Antibody recognition of a DUF4325 domain

The site on this DUF4325 domain-containing protein from Cyclobacteriaceae mixes hydrocarbon with charge. Its helices present leucines and isoleucines among glutamates and lysines, so an antibody Fv must cover nonpolar surface without stranding polar groups. All structures, and all gains, losses and ties, are computed rather than measured.

Target sequence: MLIRVAHIVKETFTNQAGHDFYLHLKEVLKKGETIEVSFKDASAPSSSFLNSSFGALIEEIGLQEFLSLVKPRELTPTQAQMLKYYIQGFKSDSTKH

Starting Fv: VH: QVQLVQSGGEVKKPGASVKVSCKASGYTSIFGPPSWVRQAPGQGLEWMGWINMFFEIPNYEQKFQGRVTMTTDTSTGTAYMELRSLTSDDTAVYYCAREYDDSGDGPARYFEEVWGQGTTVTVSS VL: DIQLTQSPDSLAVSLGERATINCKSSQSLLNRVIGKNRLAWYQQKPGQPPKLLIYWESTRASGVPDRFSGSGSGTDFTLTISSLQAEDVAVYYCQQMGKNRKTFGGGTKVDIK

The two are predicted to dock like this:
Amino acid sequence: MLIRVAHIVKETFTNQAGHDFYLHLKEVLKKGETIEVSFKDASAPSSSFLNSSFGALIEEIGLQEFLSLVKPRELTPTQAQMLKYYIQGFKSDSTKH
Amino acid sequence: QVQLVQSGGEVKKPGASVKVSCKASGYTSIFGPPSWVRQAPGQGLEWMGWINMFFEIPNYEQKFQGRVTMTTDTSTGTAYMELRSLTSDDTAVYYCAREYDDSGDGPARYFEEVWGQGTTVTVSS
Amino acid sequence: DIQLTQSPDSLAVSLGERATINCKSSQSLLNRVIGKNRLAWYQQKPGQPPKLLIYWESTRASGVPDRFSGSGSGTDFTLTISSLQAEDVAVYYCQQMGKNRKTFGGGTKVDIK
């Protein structure tokens, strides 16, 4: 299922927007489908947004399940690098659980 | 129907390395994260690890940490597994496996639905 | 880490009779977001790669005959072949996807007789 960040939230800078996106992701995942997440027309997400969205989901389901279910799409090279760097940080954090 | 085609069998000496390839027949857009599984003669299946292609996050079974490197070439749709410092205990059939049709249609499937034919690696002096 | 224990190691069953294979996990396999257990069953015939039979505990893979069914209670899981056929002679493996690993059970060999 394809989800566009820009269609779900008005901005990508705040914890509240991240939490709103997180809630939407969970509703789709309850249907048992993989999610393609498009960043087309979205601003570069802040760490606040990512912590409350993808970070919260990873804390709940674990990194390996997240990687199997969530497929980033339509990122600029800069957005892809930022997101890759952010998610790679969970390798050390996920080993504590 | 998509198939995974692996490189041919190899005979290696102890201490050498082996690099096994695994290519999907058909369109390259079906390249979900590859997993590698081996089976020693008369033994069960042993999971070795996998690599997420977008995030470049490998996850190796602990016994292979430091000896294994899993990579992909997205331009050709080929996955690779390299095992170094071989011993006779590494004699096995090596399989690649992937989730089939990872386009986001239907239920989440992160179990191995498509398997390669296997690559026999024999380590002998 | 999650351990899977299969039983029995081998099983001989007459044609048309029920075969039952058990797999026990050392920990819960429940995915709390999806609400399903992360357990699969594979069939492997001599000289062939494994073939997926069942995933998410009880969902049959495409093309798998109705005589194959998966079930479970807690951490105990069962593969049932309701009426064994000659082509079902194989080794059967359970598999789980944990936080860091995709562990296989030790296998159960099913023969006719």
């Amino acid at each position: 299922m394809l989800i566009r960040v820009a269609h779900i939230v008005k901005e990508t800078f705040t914890n509240q927007a991240g939490h709103d996106f997180y809630l939407h992701l969970k509703e789709v995942l309850k249907k048992g489908e993989t999610i393609e997440v498009s960043f087309k027309d979205a601003s570069a997400p802040s760490s606040s947004f990512l912590n409350s969205s993808f970070g919260a989901l990873i804390e709940e389901i674990g990194l390996q399940e997240f990687l199997s279910l969530v497929k980033p799409r339509e990122l600029t090279p800069t957005q892809a690098q930022m997101l890759k760097y952010y998610i790679q940080g969970f390798k050390s954090d996920s080993t504590k659980h | 129907q998509v198939q995974l085609v692996q490189s041919g069998g190899e005979v290696k000496k102890p201490g050498a390395s082996v690099k096994v390839s695994c290519k999907a027949s058909g369109y390259t857009s079906i390249f979900g994260p590859p997993s590698w599984v081996r089976q020693a003669p008369g033994q069960g299946l042993e999971w070795m690890g996998w690599i997420n292609m977008f995030f470049e996050i490998p996850n190796y079974e602990q016994k292979f940490q430091g000896r294994v490197t899993m990579t992909t070439d997205t331009s050709t749709g080929t996955a690779y597994m390299e095992l170094r410092s071989l011993t006779s205990d590494d004699t096995a059939v090596y399989y690649c496996a992937r989730e089939y049709d990872d386009s986001g249609d239907g239920p989440a499937r992160y179990f191995e639905e498509v398997w390669g034919q296997g690559t026999t690696v024999t380590v002998s002096s | 880490d999650i351990q899977l224990t299969q039983s029995p190691d081998s099983l001989a069953v007459s044609l048309g009779e029920r075969a039952t294979i058990n797999c026990k996990s050392s920990q819960s396999l429940l995915n709390r977001v999806i609400g399903k257990n992360r357990l699969a069953w594979y069939q492997q015939k001599p000289g062939q790669p494994p073939k997926l039979l069942i995933y998410w505990e009880s969902t049959r893979a495409s093309g798998v005959p109705d005589r194959f069914s998966g079930s479970g209670s807690g951490t105990d899981f069962t593969l049932t072949i309701s009426s064994l056929q000659a082509e079902d002679v194989a080794v059967y493996y359970c598999q789980q996807m944990g936080k860091n690993r995709k562990t296989f059970g030790g296998g159960t060999k099913v023969d006719i007789k």

Numbering is sequential along each chain. Binder residues are marked VH or VL, and unmarked residues are the target's.

The first design combines VH p.Asn52Arg, p.Phe54Tyr, p.Ser103Leu and p.Gly106Pro. VH Asn52 hydrogen-bonds to the Leu67 backbone, VH Phe54 lies against Pro72, Leu75 and Ala80, VH Ser103 grazes Glu36, and VH Gly106 has no steady partner. The set likely makes the binder looser than the start, which remains the running best. The modelled placement is too uncertain to assign a cause.

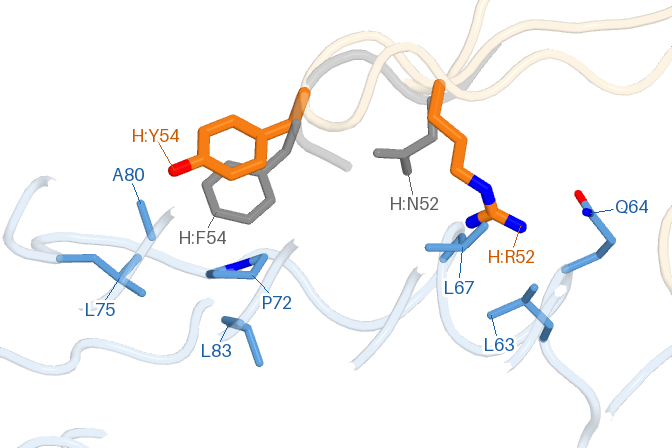
VH p.Phe54Tyr and p.Asn52Arg, overlaid on the earlier pose near Leu67, Pro72 and Leu75, with old side chains gray, new ones orange and target residues blue. Dashes in these pictures mark polar contacts in a single prediction; the description keeps to bonds found in a majority of the models.

VH p.Phe54Ser and p.Ile57Leu alter that phenylalanine and an isoleucine touching Leu67, Ile87, Gln88 and Lys91. With both in place, the binder is predicted to bind more loosely. No reliable pose emerges, though losing the ring may cost nonpolar contact.

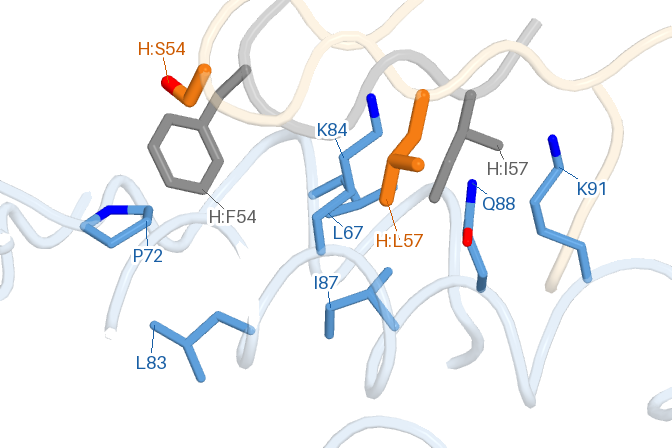
VH p.Ile57Leu and p.Phe54Ser, with Leu67, Pro72 and Ile87.

VH p.Glu56Ala removes a salt bridge to Lys84, while VH p.Pro107Ile replaces a residue without steady contact. The variant shows poorer predicted binding. Its placement is again uncertain, and the missing charge is only a plausible cause.

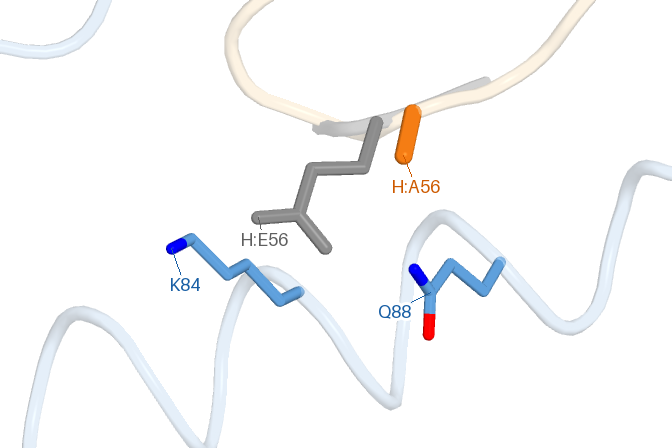
VH p.Glu56Ala, with Lys84 and Gln88.

VH p.Tyr110Leu replaces a ring that hydrogen-bonds to Glu65 and covers Ser68 and Leu69, and VL p.Arg101Gly removes an unengaged side chain. The pair likely makes the binder tighter and is carried forward. VH Leu110 still touches Glu65 and Leu69, VL Gly101 brushes Gln64, and VH Glu99 gains a hydrogen bond to Ser68. Less bulk may let neighbouring groups settle closer.

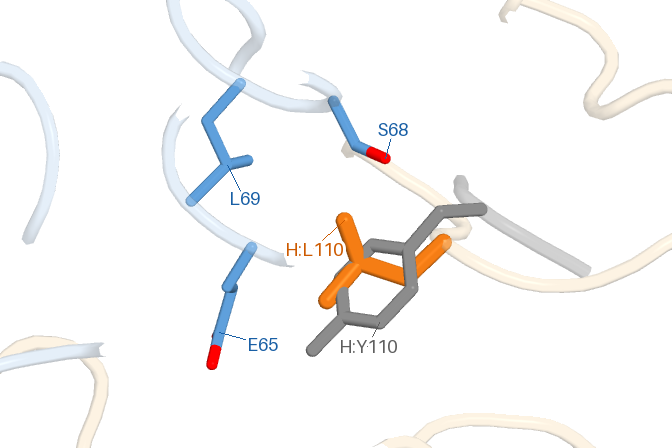
VH p.Tyr110Leu, with Glu65, Ser68 and Leu69.

VH p.Phe31Gln changes a residue with no steady partner, and VH p.Phe55Tyr a ring lying among Phe66, Leu67, Pro72, Leu83, Lys84 and Ile87. Once mutated, the binder is expected to bind more tightly, and both changes are kept. VH Gln31 grazes Lys71, while VH Tyr55 retains the patch apart from Phe66 and Pro72. These contacts do not explain the gain.

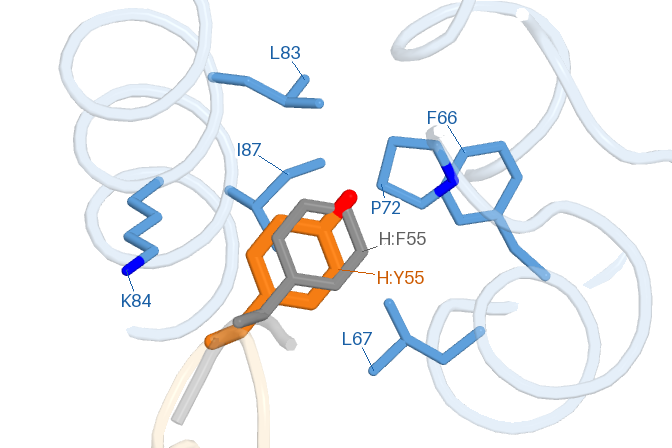
VH p.Phe55Tyr, with Leu67, Leu83, Lys84 and Ile87.

VH p.Leu110Phe and VL p.Arg38Lys alter the leucine against Glu65 and Leu69 and the arginine salt-bridged to Glu65. The variant shows poorer predicted binding. The bridge survives and the ring adds Ser68, but VH Ala108 leaves Thr34 and VL Val33 leaves Lys26, suggesting that nearby loops are disturbed.

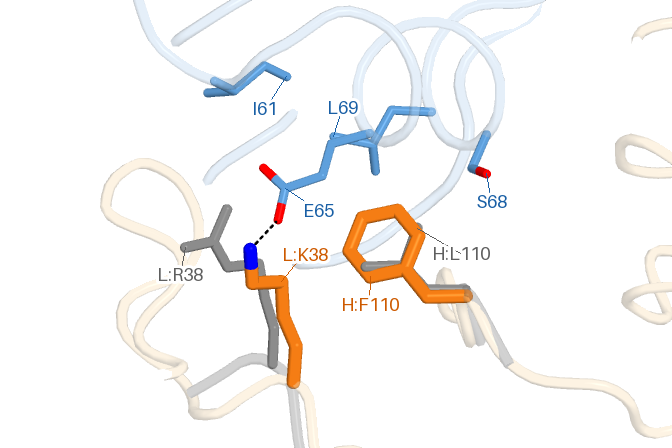
VH p.Leu110Phe and VL p.Arg38Lys, with Glu65, Ser68 and Leu69.

VH p.Ile57Gly and p.Leu110Asn remove hydrocarbon from beside Ile87, Gln88 and Lys91, and from beside Glu65 and Leu69. They likely make the binder far looser than the running best. No dependable pose results, but stripping both patches together could be responsible.

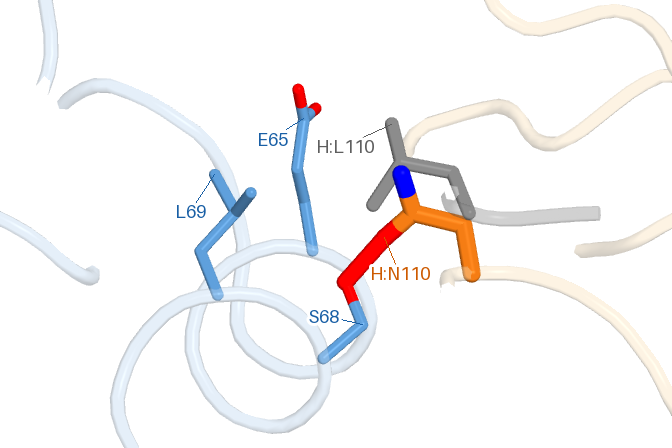
VH p.Leu110Asn, with Glu65, Ser68 and Leu69.

VL p.Val33Ile lengthens a side chain resting on Lys26, Leu29, Glu60 and Ile61. With this mutation alone, the binder is predicted to bind more tightly, giving a new running best. Isoleucine keeps those partners and reaches Lys30, so its extra carbon probably fills space between the helices.

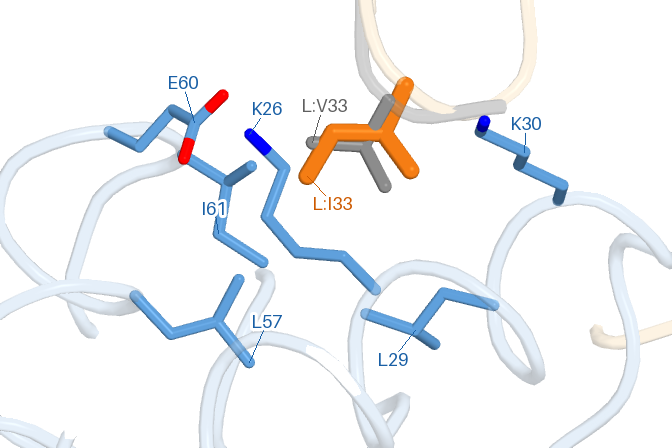
VL p.Val33Ile, with Lys26, Leu29, Lys30 and Ile61.

VH p.Gly32His adds a side chain where glycine grazes Lys71. The variant shows essentially unchanged predicted binding and is not kept. Histidine also only grazes Lys71, and gains and losses elsewhere appear to cancel.

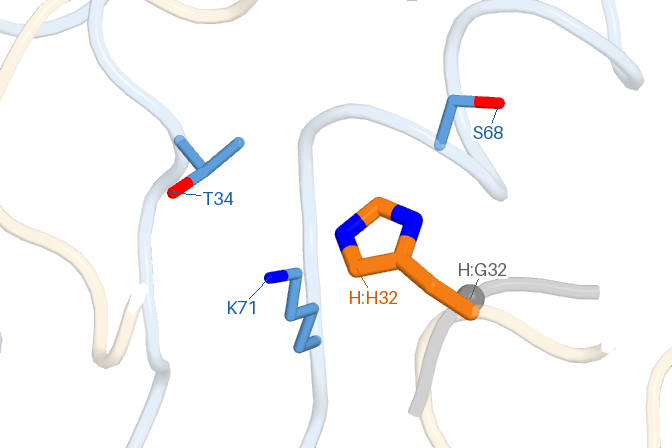
VH p.Gly32His, with Thr34, Ser68 and Lys71.

Another design joins VH p.Pro33Leu, p.Asn52His and p.Asp105Gly with VL p.Lys99Arg. In order, the old residues brush Ser68 and Lys71, touch Leu67, graze Met1 and rest on Gly62. The set likely makes the binder far tighter and becomes the running best. VH Leu33 joins VH His52 on Leu67, the VH Gly105 backbone hydrogen-bonds to Thr34, and VL Arg99 bonds to the backbone of Glu59 and Glu60. Guanidinium suits the carbonyls exposed at a helix end, although no mutation can be credited alone.

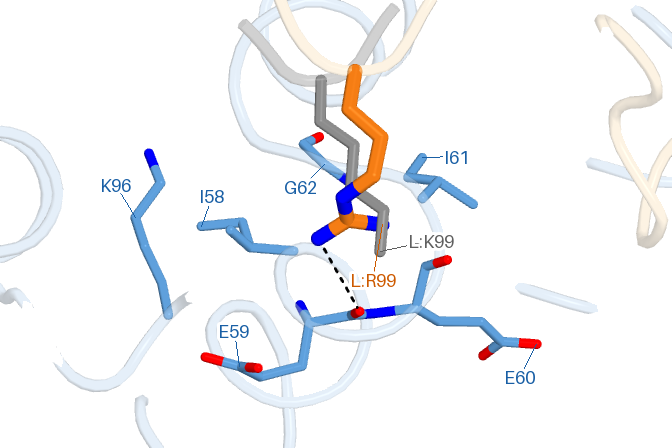
VL p.Lys99Arg, with Glu59, Glu60 and Gly62.

VH p.Gln31Glu, p.Phe54Met and p.Leu110Gln come with VL p.Gly98Leu. VH Gln31 now hydrogen-bonds to Lys71 and Pro72, VH Phe54 covers Leu75, Ala80 and Lys84, VH Leu110 touches Glu65 and Leu69, and the VL Gly98 backbone bonds to Gln64. So altered, the binder is expected to bind far more loosely. VH Glu31 finds a salt bridge to Arg73, but the pose shifts, VH Gln110 disengages, and backbone bonds to Gly32, Thr34 and Gln64 vanish, probably outweighing it.

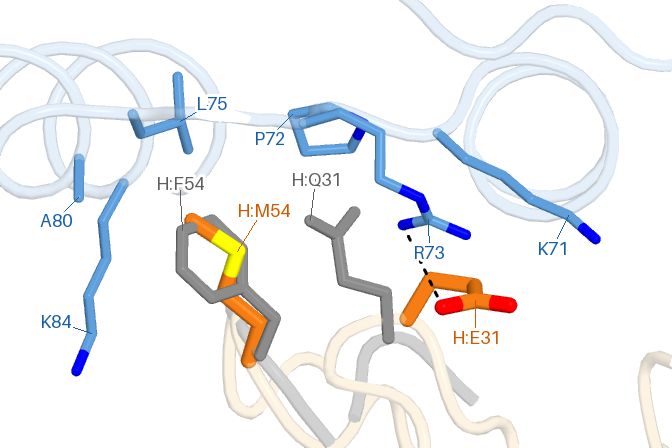
VH p.Phe54Met and p.Gln31Glu, with Lys71, Arg73, Leu75 and Ala80.

VH p.Gly106Ser and p.Leu110Arg accompany VL p.Gly98Arg and p.Lys102Tyr. The glycines bond through their backbones to Thr34 and Gln64 respectively, the leucine meets Glu65 and Leu69, and the lysine grazes Gln64. The variant shows much poorer predicted binding. Both backbone bonds disappear, and VH Arg110 merely brushes Glu33. These close approaches may leave no room for side chains at the glycine positions.

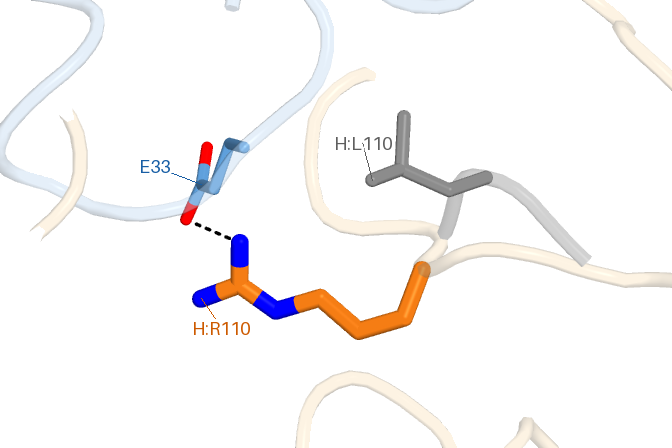
VH p.Leu110Arg near Glu33, with the old binder overlaid on the new pose.

VL p.Asn31His replaces an amide hydrogen-bonded to Glu65. It likely makes the binder far looser. Histidine keeps that bond, yet VL Gly98 and VL Gly101 lose theirs to Gln64. The larger ring may fit poorly, though the local contacts do not show how.

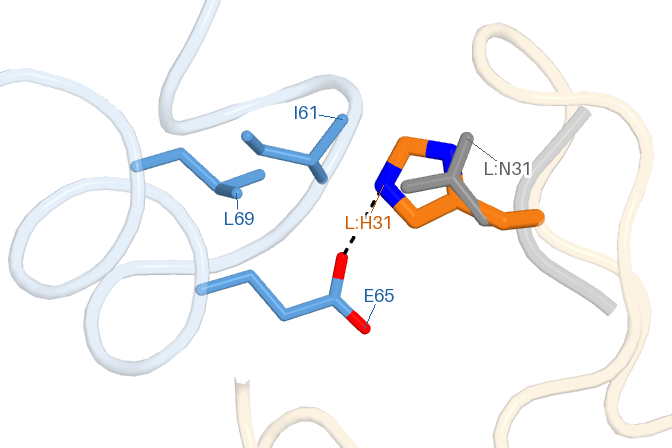
VL p.Asn31His, with Ile61, Glu65 and Leu69.

VH p.Phe54Trp, p.Asp102Tyr, p.Gly105Ser and p.Leu110Ser change residues that respectively cover Leu75, Ala80 and Lys84, graze Lys71, bond to Thr34, and meet Glu65 and Leu69. With these in place, the binder is predicted to bind about as before, and the running best stands. VH Trp54 keeps Leu75 and Ala80 and gains a backbone bond to Lys84, perhaps offsetting lost bonds to Thr34. VH Ser110 only skims Ser68, so leucine there appears dispensable in this combination.

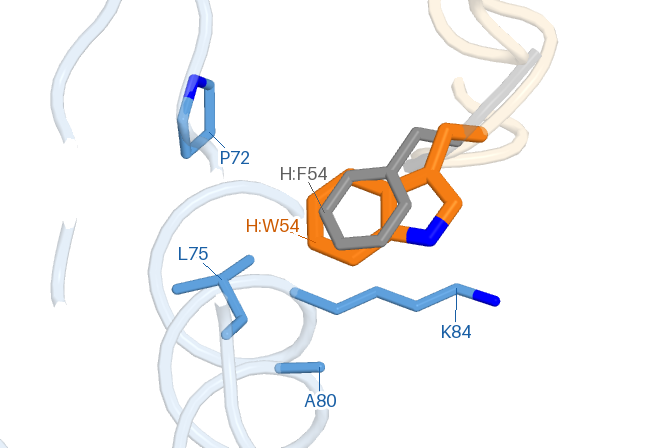
VH p.Phe54Trp, with Leu75, Ala80 and Lys84.

VH p.Asn59Gln and p.Glu99Tyr join VL p.Ile34Leu and p.Met97Thr. The old residues respectively graze Gln64 and Lys91, hydrogen-bond to Ser68, touch Gly32, and lie along Gln64 and Glu65. The variant shows much poorer predicted binding. VH Tyr99 trades the bond for contact with Ser68 and Lys71, VL Leu34 moves to Leu29, and VL Thr97 scarcely reaches Gln64. The VL backbone bonds to Gln64 also go, a possible cause.

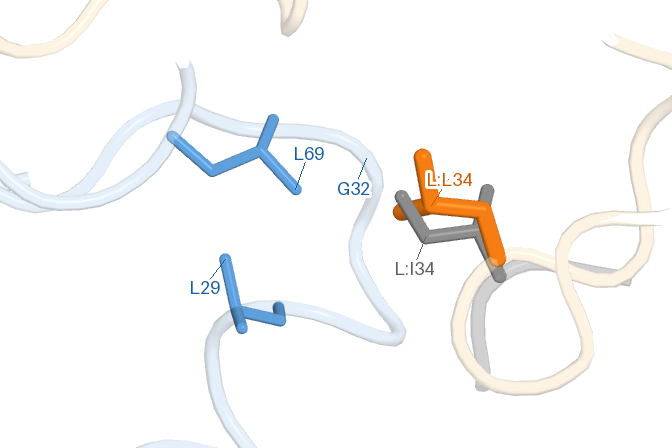
VL p.Ile34Leu, with Leu29, Gly32 and Leu69.

VL p.Asn31His, at the Glu65 hydrogen bond, is paired with VL p.Lys102Arg, where lysine grazes Gln64. Together they likely make the binder far looser. Arginine settles against Gln64 and histidine bonds to Glu65, but VH Phe54 leaves Leu75 and Ala80. The histidine alone could account for the decline.

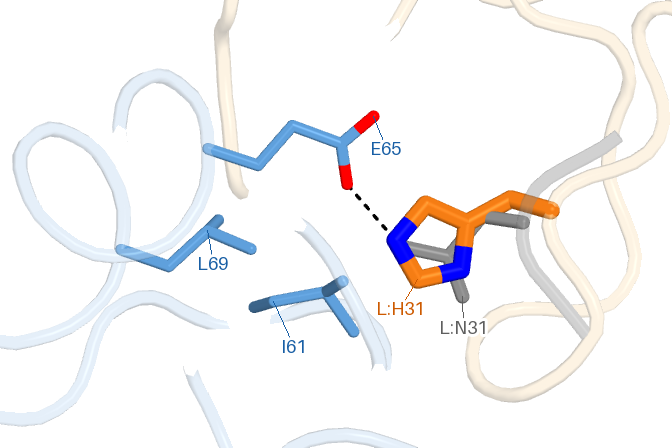
VL p.Asn31His, with Ile61, Glu65 and Leu69.

VH p.Pro107Leu, at a proline skimming Gly32 and Glu33, accompanies VL p.Asn31His at the Glu65 contact. With both present, the binder is expected to bind more loosely. VH Leu107 rests on Gly32 and the Glu65 bond persists, while VH Phe54 leaves Leu75. Histidine is again the likely liability.

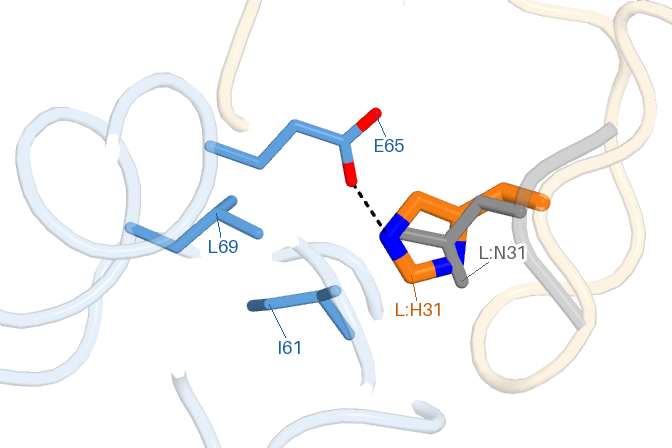
VL p.Asn31His, with Ile61, Glu65 and Leu69.

The best design overall, predicted to bind far better than the start, carries VH p.Phe31Gln, p.Pro33Leu, p.Asn52His, p.Phe55Tyr, p.Asp105Gly and p.Tyr110Leu, with VL p.Val33Ile, p.Lys99Arg and p.Arg101Gly.

Its sequence: VH: QVQLVQSGGEVKKPGASVKVSCKASGYTSIQGLPSWVRQAPGQGLEWMGWIHMFYEIPNYEQKFQGRVTMTTDTSTGTAYMELRSLTSDDTAVYYCAREYDDSGGGPARLFEEVWGQGTTVTVSS VL: DIQLTQSPDSLAVSLGERATINCKSSQSLLNRIIGKNRLAWYQQKPGQPPKLLIYWESTRASGVPDRFSGSGSGTDFTLTISSLQAEDVAVYYCQQMGRNGKTFGGGTKVDIK

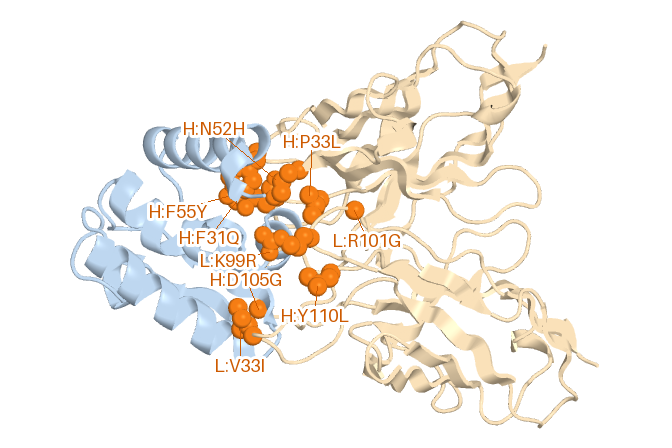
The whole complex, with the target pale blue, the binder pale orange and side chains that differ from the start as orange spheres.

The predictions favor nonpolar cover for this target's helices: VH Leu33 and VH Trp50 on Leu67, aromatic rings at VH 54 and 55 over the stretch from Leu75 to Ile87, VH Ile57 beside Gln88 and Lys91, and VL Ile33 against Leu29 and Ile61. Leucine suits VH 110, with serine tolerated in one combination. The favored polar partners are VL Asn31 and VL Arg38 for Glu65, VH Glu56 for Lys84, VH Glu99 for Ser68, VH Gln31 for the Pro72 backbone, and VL Arg99 for the backbone of Glu59 and Glu60. Glycines at VH 105 and 106 and VL 98 and 101 bring the binder's backbone up to Thr34 and Gln64.

The predictions most clearly disfavor histidine at VL 31. Less certainly, because these changes come in groups, they argue against bulk at VL 98 and against stripping the side chains from VH 54, 56 or 57.